The binder, an antibody Fv, covers a helix and the neighbouring strands and loops of a heavy-metal-associated domain-containing protein from Pseudomonadota. Its CDR-H3 runs along the edge of a target strand, the other heavy-chain loops meet the helix, and the light chain lies over the sheet.

Target sequence: MLFDVIGLADHAAANAVAHAVEALDPQARITVDLDRGRLLTEGLFGEAQVIQALRSAGYACSVAPEHPAGSTCCGSCG

Starting binder: VH: EVQLLESGGGLVQPGGSLRLSCAASGFTFSYYSMSWVRQAPGKGLEWVSSIRQFPGNTYYADSVKGRFTISRDNSKNTLYLQMNSLRAEDTAVYYCARFLGGGVIVENDEPVWGQGTTVTVSS VL: QAVLTQPASLSASPGASASLTCTLRSGISVSGYFIYWYQQKPGSPPQYLLRYYSDSFKQQGSGVPSRFSGSKDASANAGILLISGLQSEDEADYYCMISDRGRVVFGGGTKLTVL

Computed backbone of the complex, before any changes:
């Protein structure tokens, strides 16, 4: 499951987001992309449960589509 | 510079105890999961134990469960492994490692390994 | 019944490519995991090479040449480390790793020989 998370920009936010997800499943797999503010997670939960957990922790978030492009994706880069 | 420095290895008799330490520097220690990995002479890598950045989140290989205790002191930037009831098969180089993927992965970070400390369990 | 299976050895010529496999056991799908790769030379600690989940979620280790790349073969349920343009210094042991339910698991390792 992939989410866009507003304010997911440093390690303190990454750990807070991870803590919220691990309250749902202590064995969840959690990956954070700080450059894009994205959470990739897998565990014993649904998308709605993750969204509610993150919002309760103070993070605005939404479900994101999985992107097939590589790490060099750059929109209107200068 | 991220650095991990293990200490506390040595020669011990079967049934004995050792405490390994890993001094961390160059990063905010409290943000990361930490692990111990061992390698017996001429053998592959074997994960031993991990501790997450969150309280009460420790994990052990079945081969060491009940005998080894992982802990951390975030105020001293130090990871520990208390090894009790040591056996000949515990003989290995023990590596301290940061961020081996045990729960939280941050794409901007990578795993880092220490140089290892040697534990020999022999009579 | 090992969680991760790697061939014990592989040989390839200088300048050729080597494809190192890391096969997950039945019941565990490669699609749900980051596959980590480490290189180890005699007398040294392991060195992180890269990790691969998908083309959107992958990382090259600092200072690791671009001739090292990761991928997955879903039909074989395997992670793949591709080393192109093989050089003599690529002769080493290679380990794959996953994290599963809070536990870390290594493959048995592959000894790569560059002839």
């Amino acid at each position: 499951m992939l989410f866009d998370v507003i304010g997911l920009a440093d390690h303190a936010a990454a750990n807070a987001v991870a803590h919220a997800v691990e309250a749902l499943d202590p064995q969840a797999r959690i990956t954070v992309d700080l450059d894009r503010g994205r959470l990739l997670t897998e565990g014993l939960f649904g998308e709605a449960q993750v969204i509610q957990a993150l919002r309760s922790a103070g993070y605005a978030c939404s479900v994101a589509p999985e992107h097939p492009a590589g790490s060099t994706c750059c929109g209107s880069c200068g | 510079e991220v650095q991990l420095l293990e200490s506390g290895g040595g020669l011990v008799q079967p049934g004995g105890s050792l405490r390994l330490s890993c001094a961390a520097s160059g990063f905010t220690f409290s943000y990361y999961s930490m692990s111990w990995v061992r390698q017996a002479p001429g053998k592959g890598l074997e994960w031993v134990s991990s501790i997450r950045q969150f309280p009460g989140n420790t994990y052990y290989a079945d081969s060491v469960k009940g005998r080894f205790t992982i802990s951390r002191d975030n105020s001293k930037n130090t990871l520990y492994l208390q090894m009790n009831s040591l056996r000949a098969e515990d003989t290995a180089v023990y590596y301290c490692a940061r961020f081996l993927g045990g729960g939280v992965i941050v794409e901007n970070d990578e795993p880092v390994w220490g140089q290892g400390t040697t534990v020999t369990v022999s009579s | 019944q090992a969680v991760l299976t790697q061939p014990a050895s592989l040989s390839a010529s200088p300048g050729a490519s080597a494809s190192l496999t890391c096969t997950l056991r039945s019941g565990i799908s490669v699609s749900g995991y980051f596959i980590y790769w480490y290189q180890q030379k005699p007398g040294s600690p392991p060195q992180y090479l890269l990790r691969y989940y998908s083309d959107s979620f992958k990382q090259q280790g600092s200072g690791v040449p671009s001739r090292f790349s990761g991928s997955k073969d879903a039909s074989a349920n395997a992670g793949i480390l591709l080393i192109s343009g093989l050089q003599s210094e690529d002769e080493a042991d290679y380990y794959c790793m996953i994290s599963d339910r809070g536990r870390v698991v290594f493959g048995g390792g592959t000894k790569l020989t560059v002839l």

All structures and outcomes here come from computational prediction, not measurement. Binder residues carry H: (heavy chain) or L: (light chain), and target residues have no prefix. Numbering runs sequentially along each chain, without an antibody scheme. Each mutant is built on, and compared with, the baseline: the best design so far.

## Serine at H:54

With serine in place of H:Phe54, the predicted verdict for binding is little change, so phenylalanine stays. Its ring rests against Asn15, Ala18 and His19 on the helix, while serine makes no lasting contact. New contacts elsewhere, from H:Asn108 to Leu34 and from the L:Ser56 backbone to Arg36, may offset the loss.

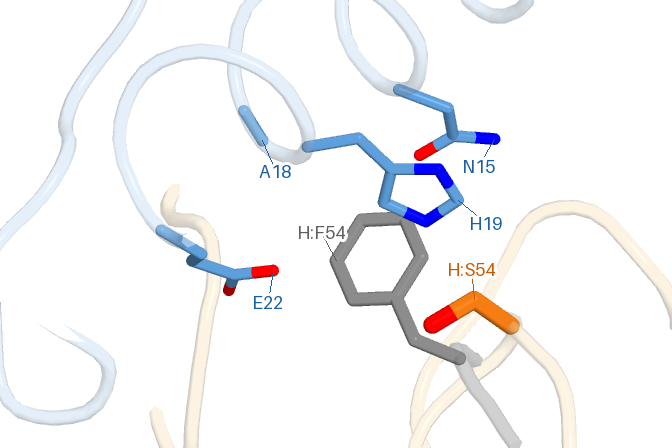
Serine (orange) in place of H:Phe54 (gray), with target residues Asn15, Ala18, His19 and Glu22 in blue. The close-ups each come from a single predicted structure, whose polar contacts are dashed; the text follows the consensus of the predictions, so the two can differ.

## Lysine at H:31

If lysine goes in place of H:Tyr31, the binder is expected to bind worse. The tyrosine, in CDR-H1, lies against His11. Lysine yields no reliable pose, so we can only infer that a flexible, charged chain suits this spot less than a ring does.

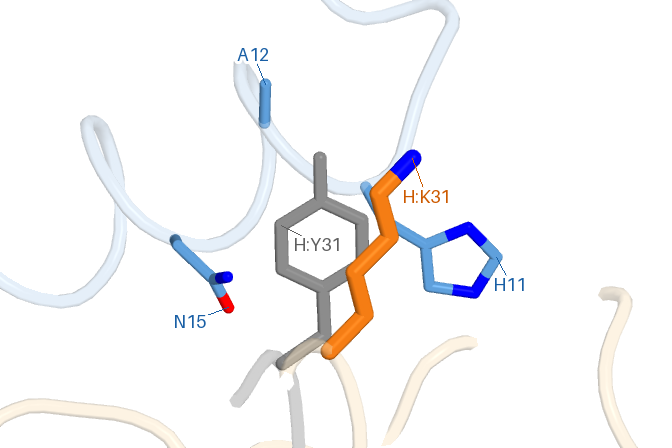
Lysine in place of H:Tyr31, with His11, Ala12 and Asn15.

## Leucine at H:104

The mutant with leucine in place of H:Val104 is a keeper, predicted to bind better. Valine touches only Ala18, whereas leucine also reaches Asn15, Ile30 and Val32, and nearby H:Val106 picks up Val32. The larger hydrophobic side chain probably fills the space between helix and strand more fully.

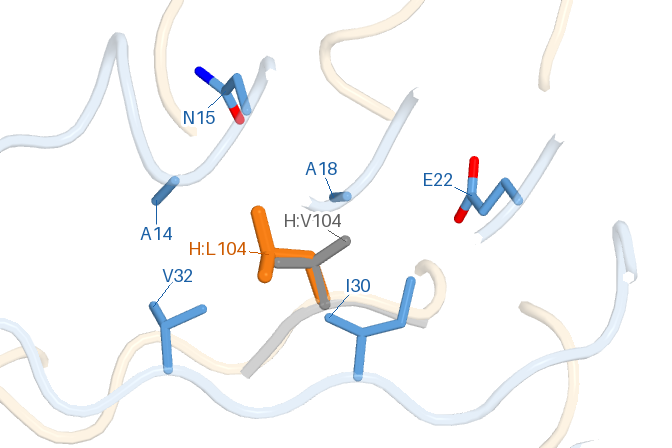
Leucine in place of H:Val104, with Asn15, Ala18, Ile30 and Val32.

## Leucine at H:106

Introduced in place of H:Val106, leucine compromises the modelled affinity. It keeps valine's contacts with His11 and Val32 but loses Leu34, and the backbone hydrogen bond between H:Gly103 and Ile30 disappears. Leucine branches farther from the backbone than valine, a shape that may nudge the loop out of position.

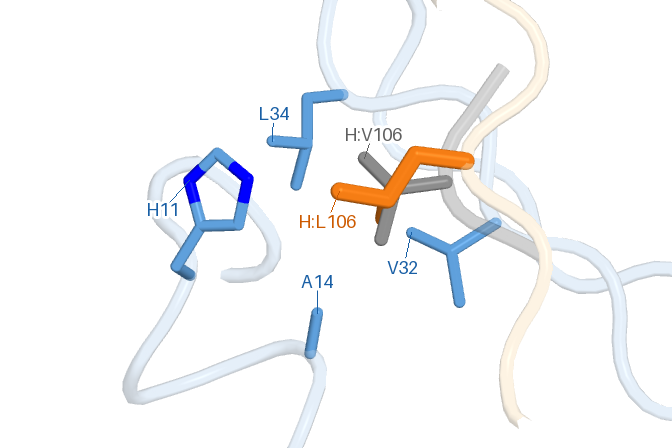
Leucine in place of H:Val106, with His11, Ala14, Val32 and Leu34.

## Proline at H:105

With proline in place of H:Ile105, predicted affinity falls sharply. Isoleucine leans on Thr31 while its backbone hydrogen-bonds to those of Ile30 and Val32, as in a β-sheet. The mutant has no dependable pose. Proline lacks an amide hydrogen and constrains the backbone, so it likely breaks this pairing.

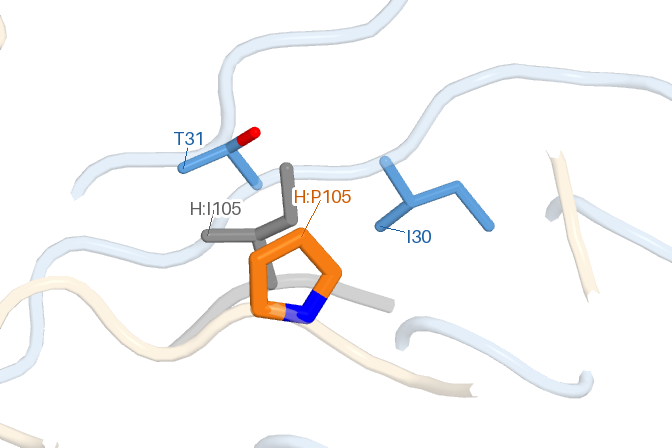
Proline in place of H:Ile105, with Ile30 and Thr31.

## Histidine at L:34

If histidine is introduced in place of L:Phe34, the computed verdict is improved binding, and the substitution joins the baseline. Both rings sit against Thr31, but histidine adds a hydrogen bond, suggesting that a polar ring better suits threonine's hydroxyl. Elsewhere, H:Tyr31 gains contact with Ala12 and H:Glu107 with Val32, while L:Asp100 loses a salt bridge to Arg29.

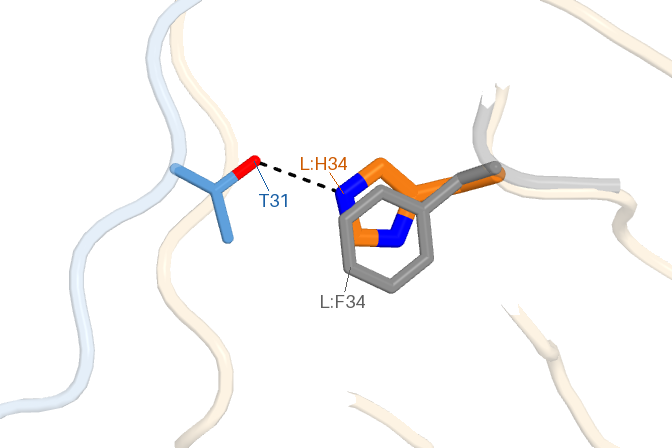
Histidine in place of L:Phe34, with Thr31.

## Threonine at H:109

Put threonine in place of H:Asp109, and the binder is predicted to bind far worse. Aspartate presses against His11 and hydrogen-bonds to it, but threonine only grazes it. Contacts from H:Tyr31 to Ala12, H:Glu107 to Val32 and H:Asn108 to Leu34 also vanish, so the carboxylate may anchor this whole corner.

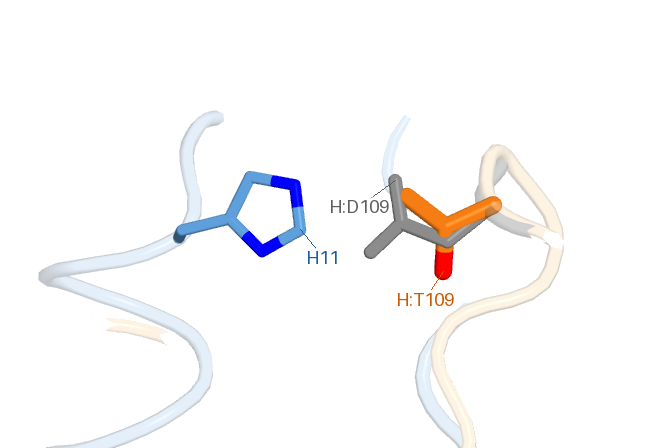
Threonine in place of H:Asp109, with His11.

## Asparagine at H:32

The mutant with asparagine in place of H:Tyr32 is one to drop, with weaker predicted binding. Tyrosine offers His11 both packing and a hydrogen bond. Asparagine, probably too short to reach, holds no stable contact, and H:Phe54 also slips off Asn15.

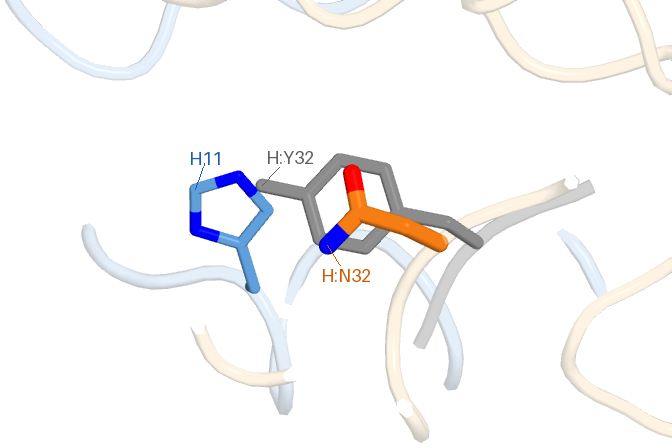
Asparagine in place of H:Tyr32, with His11.

## Aspartate at H:108

Introduced in place of H:Asn108, aspartate roughly conserves the computed affinity, and the baseline stands. It still touches Leu34 and hydrogen-bonds to its backbone, but loses the bond to Asp35 and puts a negative charge near Asp33 and Asp35. Meanwhile L:Arg101 gains Pro26 and L:Ser56 loses Arg36. The contacts do not explain why the likely repulsion costs so little.

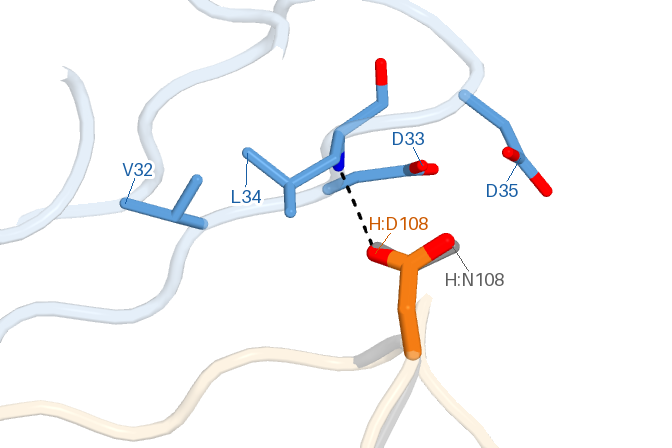
Aspartate in place of H:Asn108, with Asp33, Leu34 and Asp35.

## Isoleucine at H:104

With isoleucine in place of H:Leu104, predicted affinity stays about where it was, and leucine remains. Isoleucine keeps Ala18 but gives up Asn15, Ile30 and Val32, and L:Arg101 ends up near the like-charged Arg29. Since isoleucine has valine's contacts yet matches leucine's result, hydrophobic bulk may matter more here than the particular residues touched.

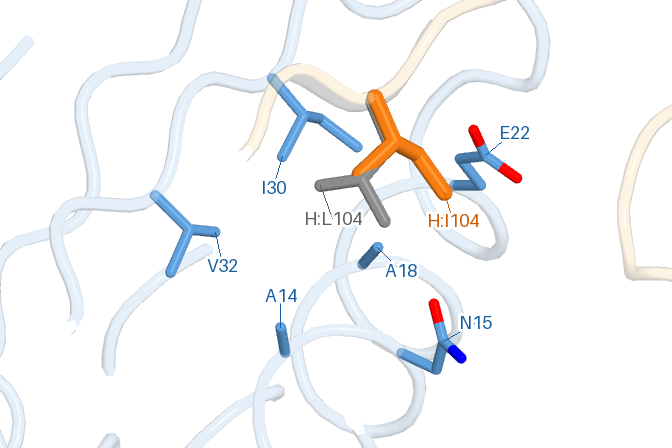
Isoleucine in place of H:Leu104, with Asn15, Ala18, Ile30 and Val32.

## Glutamine at H:108

For glutamine in place of H:Asn108, the predicted verdict is a large improvement in binding, making this the new baseline. Glutamine preserves the interactions with Leu34 and Asp35, adds a hydrogen bond to Asp33 and nestles against both aspartates, although H:Glu107 loses its packing on Val32. The extra methylene plausibly brings the neutral amide within reach of both carboxylates.

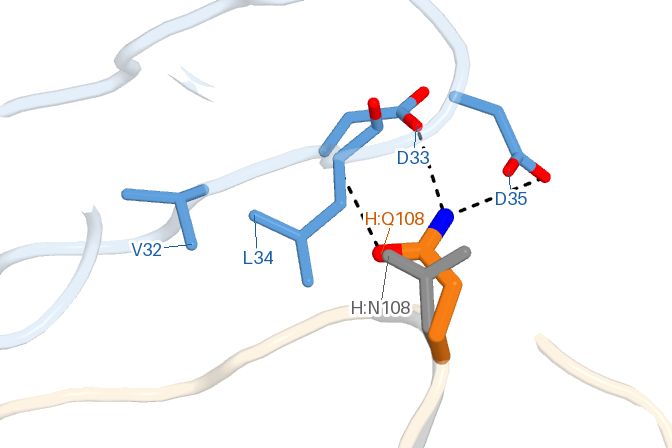
Glutamine in place of H:Asn108, with Asp33, Leu34 and Asp35.

## Aspartate at H:99 and serine at L:102

With aspartate in place of H:Phe99 and serine in place of L:Gly102, the binder is expected to bind better, and both are carried forward. Neither position touches the target consistently, before or after, and L:Arg101 loses its packing against Gln27. The contacts leave the gain unexplained, and neither substitution can be credited alone.

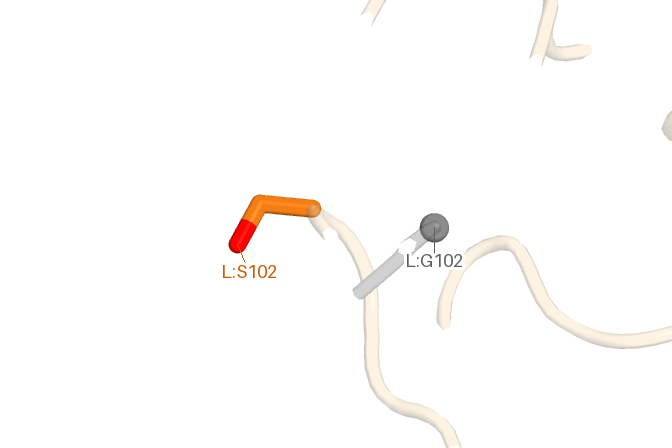
Serine in place of L:Gly102, with no target residue close enough to draw.

## Serine at H:104 and threonine at H:108

The mutant with serine in place of H:Leu104 and threonine in place of H:Gln108 is dropped, as its modelled binding is far worse. Serine retains only Ile30, and threonine merely brushes Leu34 and Asp35, without glutamine's hydrogen bonds. H:Tyr31 also loses Ala12, and H:Val106 loses Val32. Both shorter side chains may contribute, but their shares cannot be separated.

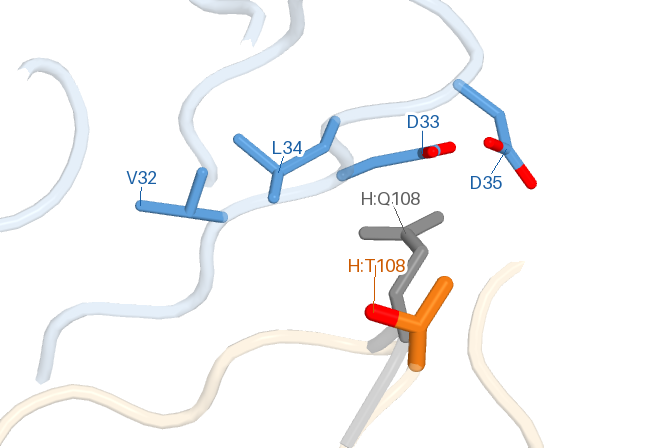
Threonine in place of H:Gln108, with Asp33, Leu34 and Asp35.

## Glutamine at L:34

Introduced in place of L:His34, glutamine lowers the predicted affinity. In this baseline histidine rests on Thr31 without its earlier hydrogen bond. Glutamine hardly meets that threonine, and L:Arg101 loses a salt bridge to Glu22. Polarity alone seems insufficient, so the ring's shape probably counts too.

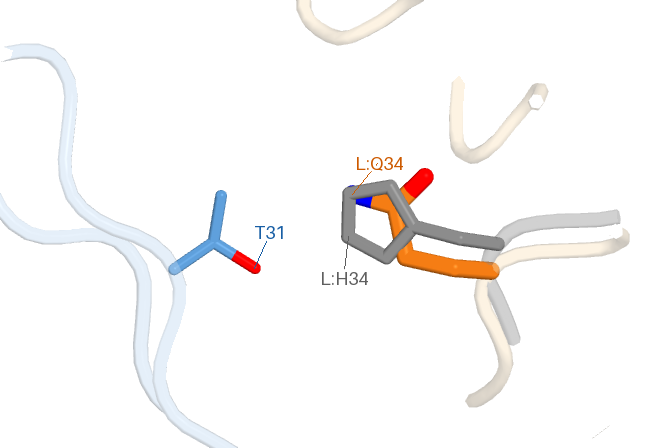
Glutamine in place of L:His34, with Thr31.

## Tyrosine at H:52 and isoleucine at H:106

With tyrosine in place of H:Arg52 and isoleucine in place of H:Val106, computed affinity holds roughly level, and neither is kept. Tyrosine forfeits arginine's salt bridge to Glu22, while isoleucine keeps Leu34 and trades Val32 for His11 and Ala14. Packing by H:Tyr31, H:Tyr32 and H:Phe54 reshuffles along the helix, and H:Gln108 stops packing against Asp33. Gains and losses may cancel.

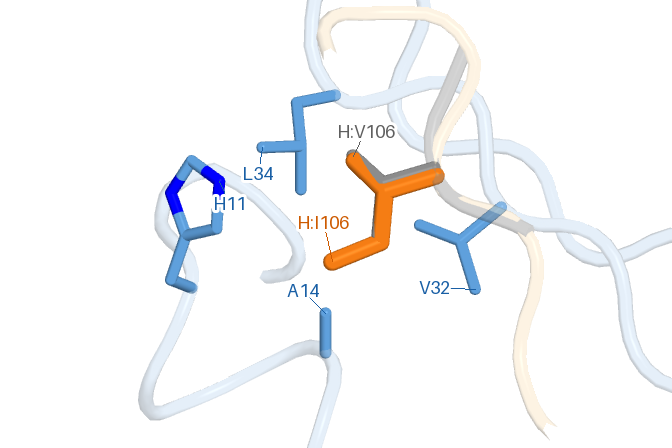
Isoleucine in place of H:Val106, with His11, Ala14, Val32 and Leu34.

## Leucine at L:53

If leucine is introduced in place of L:Tyr53, the modelled verdict for binding is essentially no change, so tyrosine stays. Tyrosine covers Leu40 and hydrogen-bonds to Glu42, whereas leucine just skims Leu40. Elsewhere the H:Tyr31 backbone gains a hydrogen bond to Asn15, and H:Val106 loses Val32. The bond to Glu42 appears dispensable.

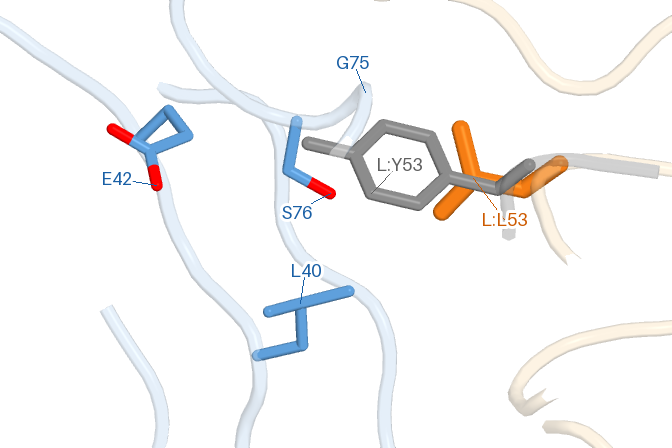
Leucine in place of L:Tyr53, with Leu40 and Glu42.

## Histidine at H:31

Given histidine in place of H:Tyr31, the binder is predicted to bind about equally well, leaving the baseline unchanged. Histidine holds on to His11 but not Ala12, and H:Leu104 loses Asn15. Set beside the lysine mutant, this suggests that a ring against His11 is the useful feature.

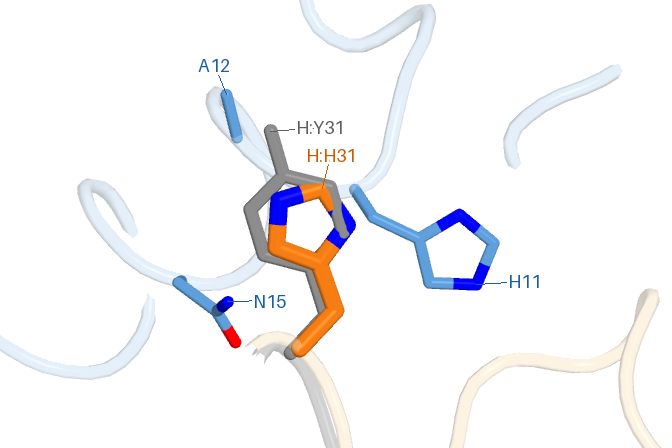
Histidine in place of H:Tyr31, with His11, Ala12 and Asn15.

## What this target wants

The best design carries H:Asp99, H:Leu104, H:Gln108, L:His34 and L:Ser102. It is predicted to bind far better than the start, with a confidently modelled interface.

Final binder: VH: EVQLLESGGGLVQPGGSLRLSCAASGFTFSYYSMSWVRQAPGKGLEWVSSIRQFPGNTYYADSVKGRFTISRDNSKNTLYLQMNSLRAEDTAVYYCARDLGGGLIVEQDEPVWGQGTTVTVSS VL: QAVLTQPASLSASPGASASLTCTLRSGISVSGYHIYWYQQKPGSPPQYLLRYYSDSFKQQGSGVPSRFSGSKDASANAGILLISGLQSEDEADYYCMISDRSRVVFGGGTKLTVL

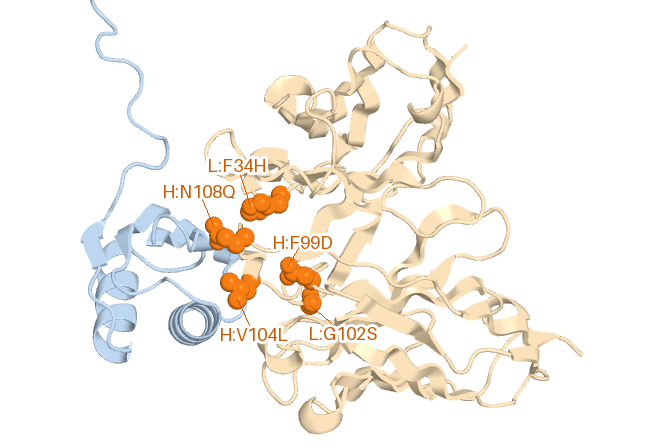
The final complex, with the target in pale blue, the binder in pale orange and side chains that differ from the start as orange spheres.

The predictions favor a CDR-H3 whose backbone, at H:103, H:105 and H:107, pairs with Ile30 and Val32. Around that pairing they favor leucine or isoleucine at H:104, valine over leucine at H:106, and glutamine's long, neutral amide at H:108, facing Asp33 and Asp35. His11 is best served by aspartate at H:109, tyrosine at H:32 and a ring at H:31, and Thr31 by histidine at L:34. H:Asp99 and L:Ser102 are supported only as a pair, while H:54 and L:53 look tolerant.

The same predictions argue against lysine at H:31, asparagine at H:32 and glutamine at L:34. They weigh most heavily against proline at H:105, threonine at H:109, and short polar side chains at H:104 and H:108 together.